A nanobody against a plant Mediator subunit

The surface this nanobody covers is mostly helical, a mix of charged and polar side chains with a few hydrophobic ones among them. It belongs to Mediator of RNA polymerase II transcription subunit 11 from Phtheirospermum japonicum. Nothing here is measured in an experiment: the structures and the effects on binding are all computed predictions.

Target sequence: MDPQSHATSLQRLQNVEKRIVTVLELAGAVMEEMTNPSPPRKELVNNYCSEIMQSVKDIQATLRDKIRSACEYRPNQLAVD

Starting nanobody: QVQLQESGGGLVQAGESLRLSCAASGGTFSIYKMGWFRQAPGKEREFVASISRSGITSYAMDFVKGRFTISRDNSKNTLYLQMNSLKPEDTAVYYCAANPVFSFRNLEEDYDYWGQGTQVTVSS

Predicted structure:
């Protein structure tokens, strides 16, 4: 019975921080590719953009889940059935 | 929690090819950045190749560039490493690894989940 899976709330928030940093790094990589004197490598740029979009979805999903959990935990909430 | 199992290793002659597979179970394979690492006897484990969930690939050092190809099939929950023109220096235990968060770096400590490894031996 290993309880390390239930320390995931802090780990998930720490992963959100890493994903935010990664989004910025990916955006920088796209901008660097666009300013290169050579034509942009289209497939590479598309993959960077796809990774950004998926990372933003992951950030959003994690934060919405944490907000939902916080809203459902209300220790002084009036009891109703 | 993803579980990883490598297969496809074995003994081959120099110049031959080998395809490694890594089957994933117990989690959603498609969300991970996947990587291959290897460890030769008496050496530290080293990065070989990685592929993000969107297809961004990276390869270690020029010495593997052009000979190795990483790929993934999310419908089969499987990661592959095609190794061509094998050399005795490629002899190692090859490990499959998964990272839940994309990063441009390929450090061993960034990967949370690991397979048990498959032995590749290349004779001259």
């Amino acid at each position: 019975m290993d309880p390390q899976s239930h320390a995931t709330s802090l780990q998930r928030l720490q992963n959100v921080e890493k994903r935010i940093v990664t989004v910025l790094e990916l955006a920088g990589a796209v901008m660097e590719e666009m300013t290169n004197p050579s034509p942009p490598r289209k497939e590479l740029v598309n993959n960077y953009c796809s990774e950004i979009m998926q990372s933003v979805k992951d950030i959003q999903a994690t934060l919405r889940d944490k907000i939902r959990s916080a809203c459902e935990y209300r220790p002084n909430q009036l009891a109703v059935d | 929690q993803v579980q990883l199992q490598e297969s496809g290793g074995g003994l081959v002659q120099a110049g031959e090819s080998l395809r490694l597979s890594c089957a994933a179970s117990g989690g959603t394979f498609s969300i991970y950045k996947m990587g291959w690492f290897r460890q030769a006897p008496g050496k530290e484990r080293e990065f070989v190749a990685s592929i993000s969930r969107s297809g961004i690939t990276s390869y270690a050092m020029d010495f593997v560039k052009g000979r190795f190809t990483i790929s993934r099939d999310n419908s089969k929950n499987t990661l592959y490493l095609q190794m061509n023109s094998l050399k005795p220096e490629d002899t190692a235990v090859y490990y499959c690894a998964a990272n839940p968060v994309f990063s441009f770096r390929n450090l061993e400590e960034d990967y949370d989940y690991w397979g048990q490894g498959t032995q590749v031996t290349v004779s001259s």

Numbering runs sequentially along each chain and follows no antibody scheme. Mutations are always in the binder, and each variant is built on, and compared with, the best design so far.

What happens on changing phenylalanine 102 to tyrosine, in the CDR3 loop?

Result: The mutation is predicted to be very harmful. Phe102 lies against the target's Thr22, Leu26 and Glu51, and its backbone hydrogen-bonds to Thr22. Tyrosine adds only a hydroxyl, yet no reliable binding arrangement emerges, perhaps because the longer ring does not fit.

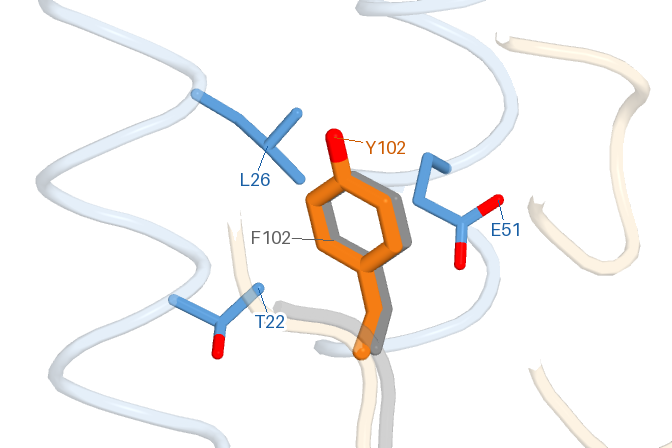
Phenylalanine 102 to tyrosine, with the old side chain in gray, the new one in orange and the target's Thr22, Leu26 and Glu51 in blue. The close-ups each come from a single predicted structure, whose polar contacts are dashed; the discussion ignores those that don't recur across predictions.

How about proline 100 to lysine together with phenylalanine 104 to leucine, both in CDR3?

Result: This pair is predicted to be strongly harmful. Pro100 makes a backbone hydrogen bond to the target's Arg19, while Phe104 rests on the target's Glu25, Leu26, Ala29 and Tyr48. The variant has no dependable placement, and the blame cannot be divided between its mutations.

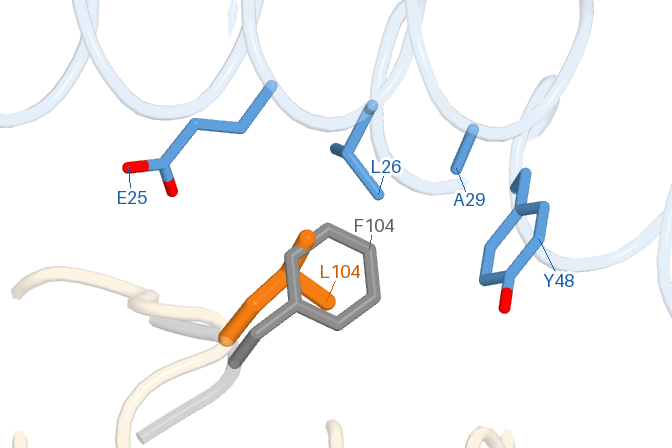
Phenylalanine 104 to leucine, beside the target's Glu25, Leu26, Ala29 and Tyr48.

What does phenylalanine 104 to valine do alone?

Result: It too is predicted to be very harmful. Valine is hydrophobic but probably too short to cover the target's patch around Leu26 as the ring does, and the complex becomes uncertain.

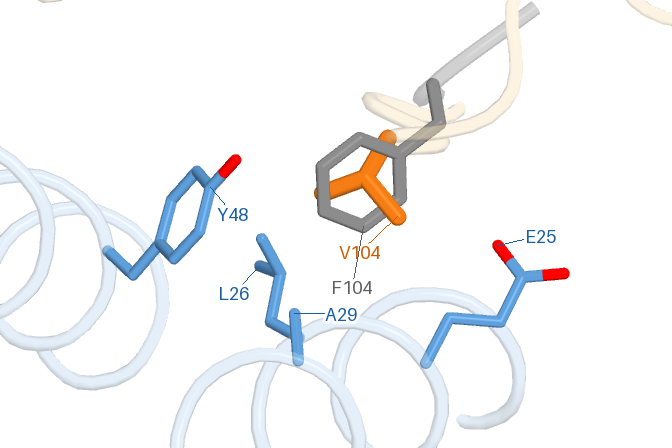
Phenylalanine 104 to valine, with the target's Glu25, Leu26, Ala29 and Tyr48.

What about serine 54 to lysine with glycine 55 to asparagine, in CDR2?

Result: Together they are predicted to be helpful, and this becomes the best design so far. Ser54 hydrogen-bonds to the target's Asn47 and Glu51. Lys54 instead bonds to Asn47 through its backbone, adds a hydrogen bond to the target's Ser50, and extends the packing from Ser50 and Glu51 to the target's Gln54. Binder position 55 only grazes Asn47, before and after.

Nearby, the binder's Arg53 gains packing against Glu51, although it and the binder's Ser52 each give up a hydrogen bond. Lysine's longer reach is a plausible benefit, but this variant cannot separate the two mutations.

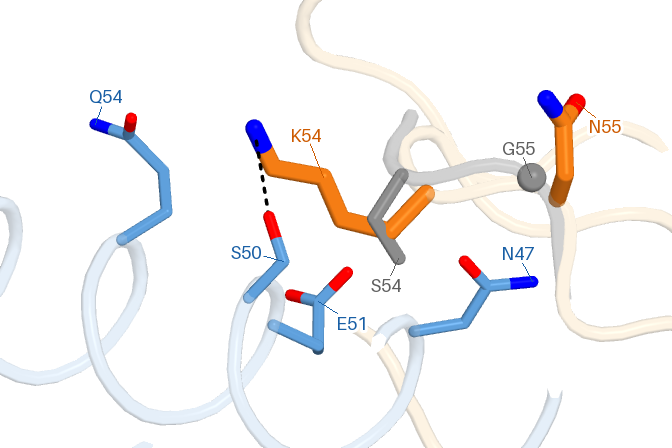
Serine 54 to lysine and glycine 55 to asparagine, near the target's Asn47, Ser50, Glu51 and Gln54.

How does phenylalanine 102 to glycine fare?

Result: The change is predicted to be severely harmful. Glycine removes the ring that meets the target's Thr22, Leu26 and Glu51, and may also loosen the loop. No convincing complex remains.

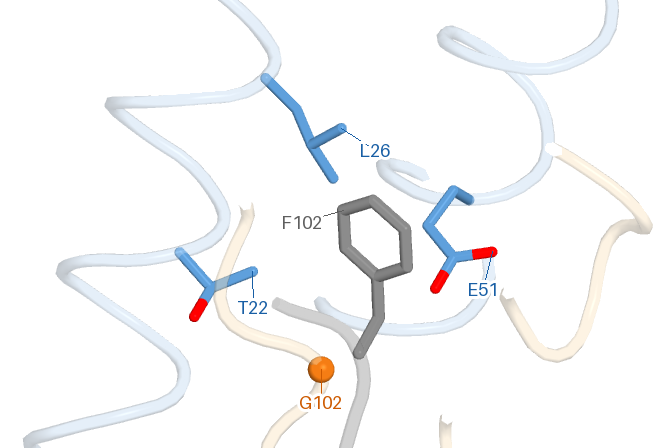
Phenylalanine 102 to glycine, with the target's Thr22, Leu26 and Glu51.

What follows from lysine 54 to glycine plus proline 100 to asparagine?

Result: The combination is predicted to be very harmful. It removes the lysine lying along the target's Ser50, Glu51 and Gln54, and the rigid proline beside the target's Arg19. Either loss might explain why the binder no longer finds a clear position.

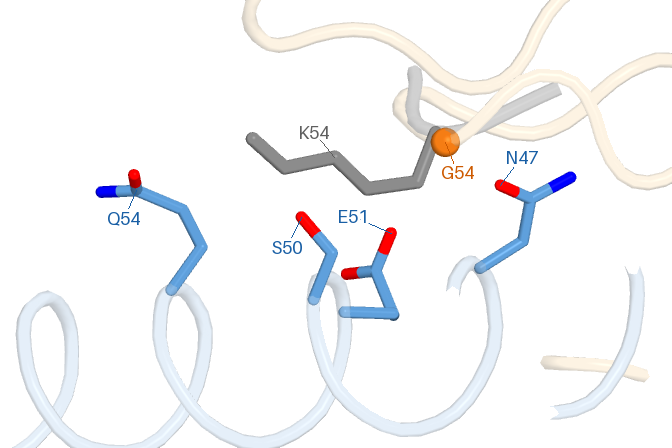
Lysine 54 to glycine, overlaid on the earlier design's pose, with the target's Asn47, Ser50, Glu51 and Gln54.

What is the effect of arginine 53 to asparagine, in CDR2?

Result: This one is predicted to be highly harmful. Arg53 forms salt bridges with the target's Glu51 and Asp58 and packs against Glu51 and Gln54, despite sitting near the target's similarly charged Arg19. Short, neutral asparagine cannot form those bridges, which may be why the docking becomes unreliable.

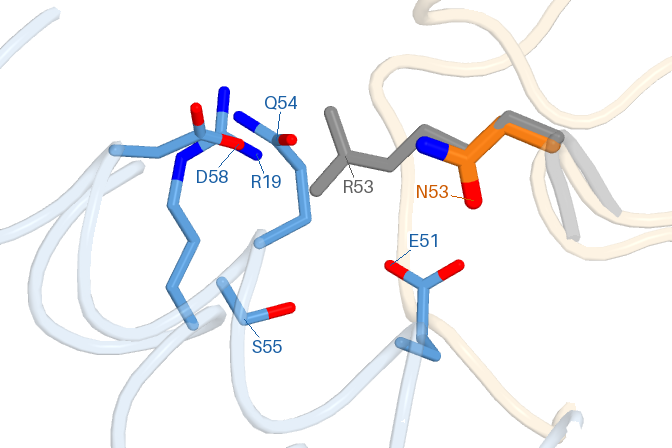
Arginine 53 to asparagine, overlaid on the earlier design's pose, with the target's Arg19, Glu51, Gln54 and Asp58.

And phenylalanine 102 to valine?

Result: Valine is predicted to be very harmful, leaving the binder's placement unresolved. Hydrophobic character alone apparently cannot replace the ring against the target's Thr22 and Leu26.

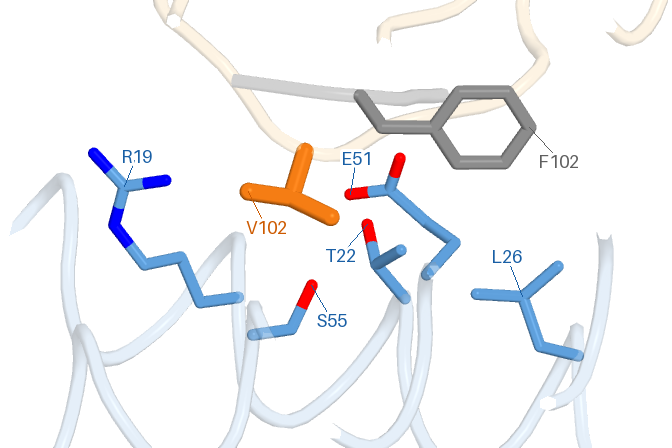
Phenylalanine 102 to valine, overlaid on the earlier design's pose, with the target's Thr22, Leu26 and Glu51.

What comes of arginine 53 to lysine?

Result: Even this conservative swap is predicted to be strongly harmful. The positive charge stays, but a credible complex does not. Arginine's broad guanidinium group can probably engage the target's Glu51 and Asp58 together in a way that lysine's single amine cannot.

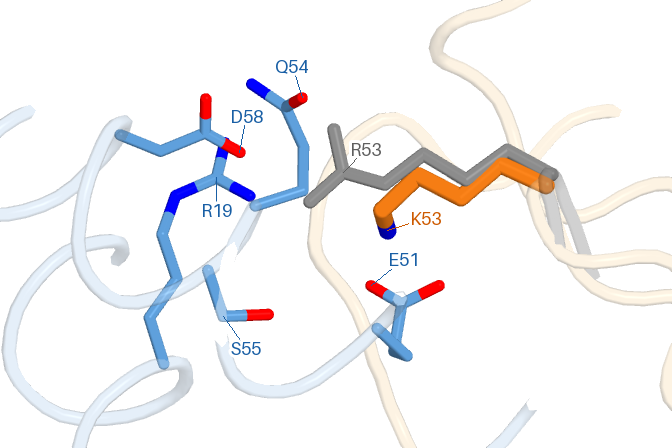
Arginine 53 to lysine, overlaid on the earlier design's pose, with the target's Arg19, Glu51, Gln54 and Asp58.

How does the design respond to phenylalanine 104 to arginine?

Result: The mutation is predicted to be very harmful. Arginine could in principle pair with the target's Glu25, but no stable arrangement appears. Taken with valine, this suggests that the patch around the target's Leu26 prefers a side chain both large and hydrophobic.

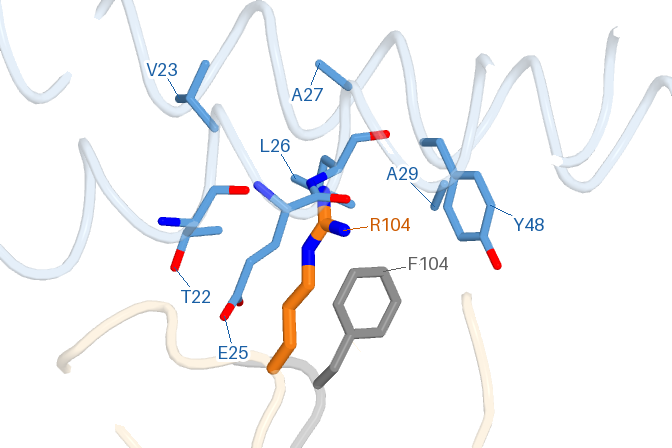
Phenylalanine 104 to arginine, overlaid on the earlier design's pose, with the target's Glu25, Leu26, Ala29 and Tyr48.

What about phenylalanine 102 to threonine?

Result: Threonine is predicted to be severely harmful, and again the complex is poorly defined. Like valine, it branches next to the backbone, which may suit this loop badly while also sacrificing the ring's contact with the target's Leu26.

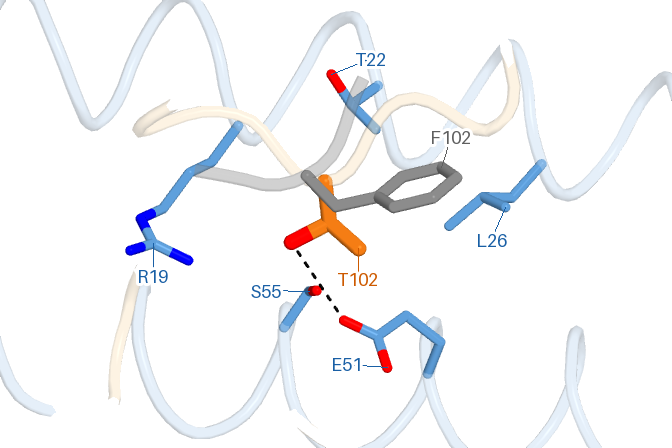
Phenylalanine 102 to threonine, with the target's Thr22, Leu26 and Glu51.

What about phenylalanine 102 to asparagine?

Result: Asparagine is predicted to be helpful, and it is carried forward. Asn102 only brushes the target's Thr22 and Glu51, giving up the ring's packing and the backbone hydrogen bond, and the binder's Phe104 loses contact with the target's Tyr48. The gains come elsewhere in CDR3: Arg105 now packs against the target's Glu25 and forms a salt bridge with it, while Asp110 pairs with the target's Lys18.

Asparagine may let the loop settle into a shape that brings these charges together. The contacts do not explain why glycine, valine and threonine fail to do the same.

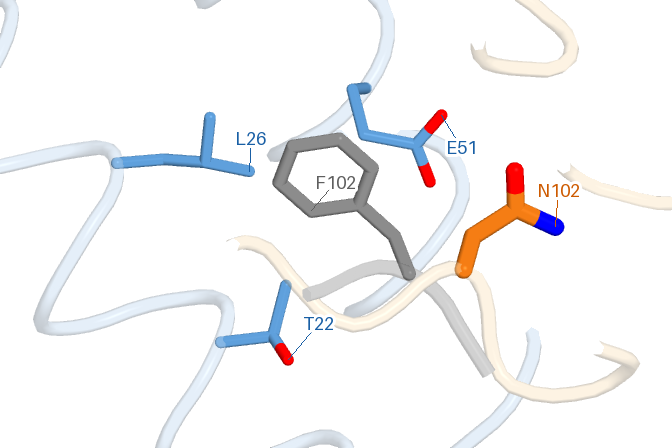
Phenylalanine 102 to asparagine, with the target's Thr22, Leu26 and Glu51.

What does threonine 57 to isoleucine do, in CDR2?

Result: This mutation is predicted to be helpful and joins the best design so far. Neither side chain has a lasting contact with the target, but the binder's neighboring Ile56 picks up packing against the target's Glu51. The benefit is presumably indirect, perhaps a small shift in the loop.

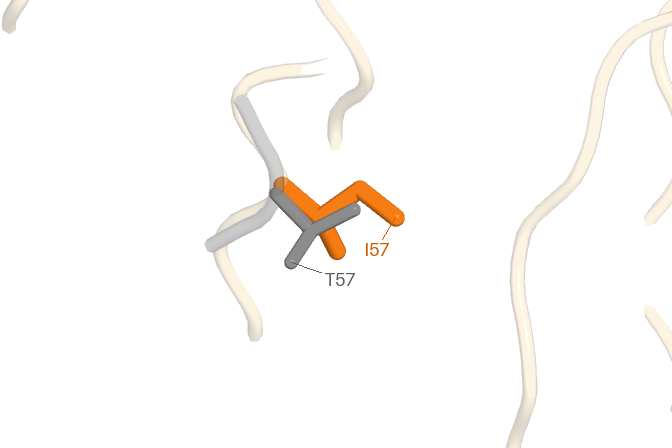
Threonine 57 to isoleucine, with no target residue close enough to be drawn.

How do asparagine 102 to leucine and arginine 105 to phenylalanine fare together?

Result: They are predicted to be very harmful, with no trustworthy docking. Phenylalanine cannot keep Arg105's salt bridge to the target's Glu25, and leucine may undo the loop shape that asparagine permits. Neither effect is isolated here.

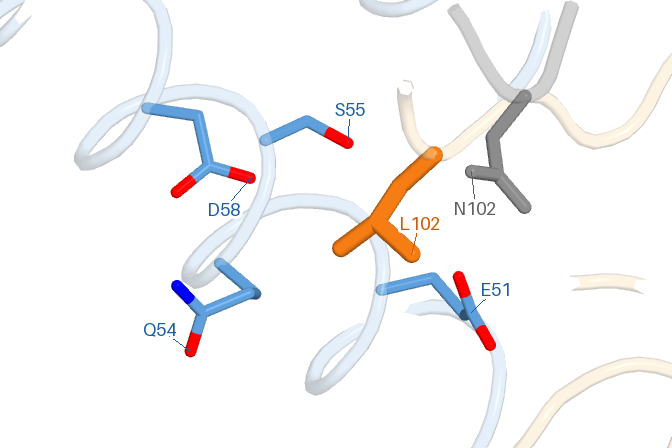
Asparagine 102 to leucine, with the target's Glu51, Gln54, Ser55 and Asp58.

What happens with lysine 54 to glycine alone?

Result: By itself, it is predicted to be strongly harmful, and the binder's position becomes uncertain. Glycine has no side chain to lay along the target's Ser50, Glu51 and Gln54. That loss may have been enough to sink the earlier double variant as well.

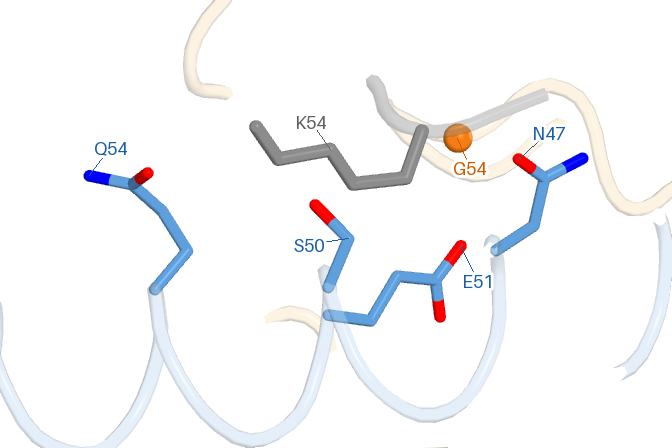
Lysine 54 to glycine, with the target's Asn47, Ser50, Glu51 and Gln54.

What is the effect of proline 100 to isoleucine?

Result: Isoleucine is predicted to be very harmful and yields no well-defined complex. The hydrogen bond to the target's Arg19 uses the backbone, which any residue could supply, so proline's value probably lies in holding that backbone in place.

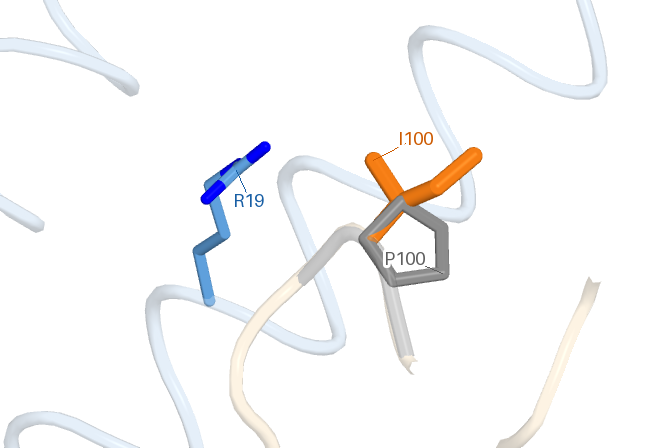
Proline 100 to isoleucine, overlaid on the earlier design's pose, with the target's Arg19.

How about arginine 53 to glutamine?

Result: This substitution is predicted to be highly harmful, with no settled binding mode. Glutamine is longer than asparagine but equally uncharged. All three replacements suggest that the target's Glu51 and Asp58 call for both arginine's charge and its shape.

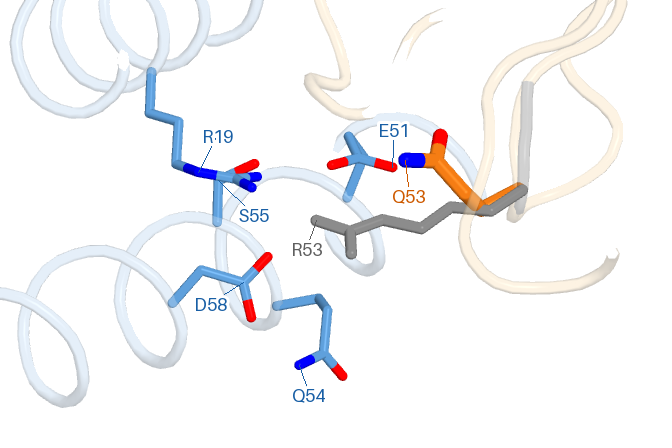
Arginine 53 to glutamine, overlaid on the earlier design's pose, with the target's Arg19, Glu51, Gln54 and Asp58.

What does valine 101 to aspartate do, in CDR3?

Result: Aspartate is predicted to be very harmful. Val101 nestles against the target's Asn15, Lys18 and Arg19. A negative charge looks like a match for the two basic residues, yet the complex loses definition. Valine may be touching their hydrocarbon stems, where a carboxylate would be costly to bury.

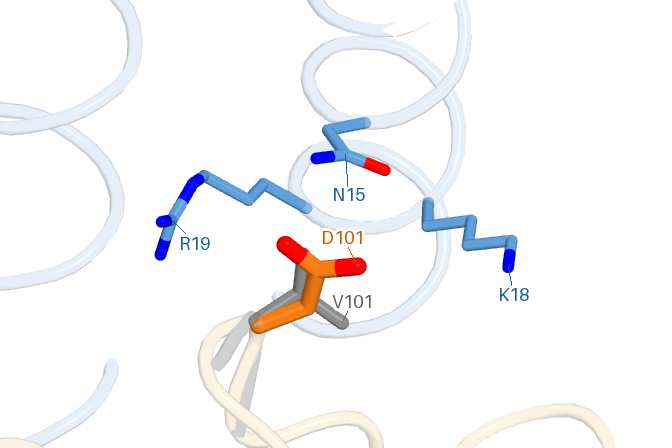
Valine 101 to aspartate, overlaid on the earlier design's pose, with the target's Asn15, Lys18 and Arg19.

And lysine 54 to alanine?

Result: Alanine is predicted to be strongly harmful, although the binder still docks. Ala54 packs on the target's Ser50 and Glu51 and bonds to Glu51 through its backbone, while the binder's Ser52 and Arg53 gain hydrogen bonds to the target's Glu51 and Gln54, respectively. These apparently do not repay lysine's lost bonds to Asn47 and Ser50 or its packing on Gln54, though the contacts alone hardly explain so large a drop.

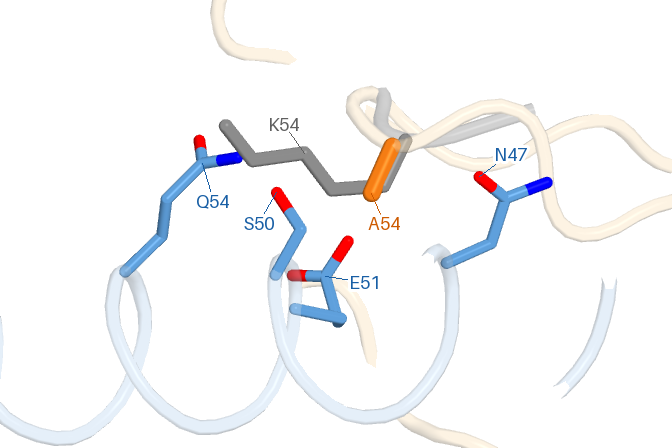
Lysine 54 to alanine, with the target's Asn47, Ser50, Glu51 and Gln54.

The best design overall carries serine 54 to lysine, glycine 55 to asparagine, threonine 57 to isoleucine and phenylalanine 102 to asparagine. It is predicted to be a large improvement on the start, with moderate confidence in its modelled interface.

Final nanobody: QVQLQESGGGLVQAGESLRLSCAASGGTFSIYKMGWFRQAPGKEREFVASISRKNIISYAMDFVKGRFTISRDNSKNTLYLQMNSLKPEDTAVYYCAANPVNSFRNLEEDYDYWGQGTQVTVSS

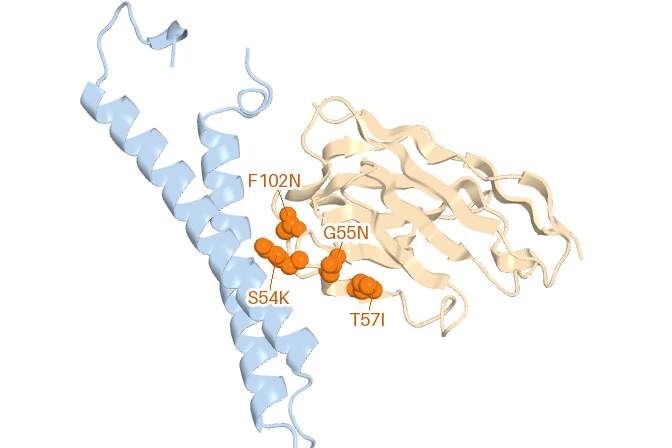
The whole final complex, with the target in pale blue, the binder in pale orange and the side chains that differ from the start as orange spheres.

In CDR2, the predictions favor arginine at 53 to bridge the target's Glu51 and Asp58, and lysine at 54 to lie along the target's Ser50, Glu51 and Gln54. The binder's Ile56, never varied, covers the target's Asn47, Tyr48 and Glu51, and isoleucine next door at 57 seems to help indirectly.

In CDR3, they favor rigid proline at 100 beside the target's Arg19, small hydrophobic valine at 101 against the target's Asn15, Lys18 and Arg19, and phenylalanine at 104 on the target's Glu25 and Leu26. Asparagine is preferred at 102, where it accompanies salt bridges from the binder's Arg105 and Asp110 to the target's Glu25 and Lys18.

The predictions argue against replacing the binder's Arg53, even with lysine, trimming its Lys54 to glycine or alanine, shrinking its Phe104 to valine, or putting tyrosine, glycine, valine or threonine at 102. They also disfavor aspartate at 101 and arginine at 104, where the target seems to want hydrophobic contact despite the charges nearby.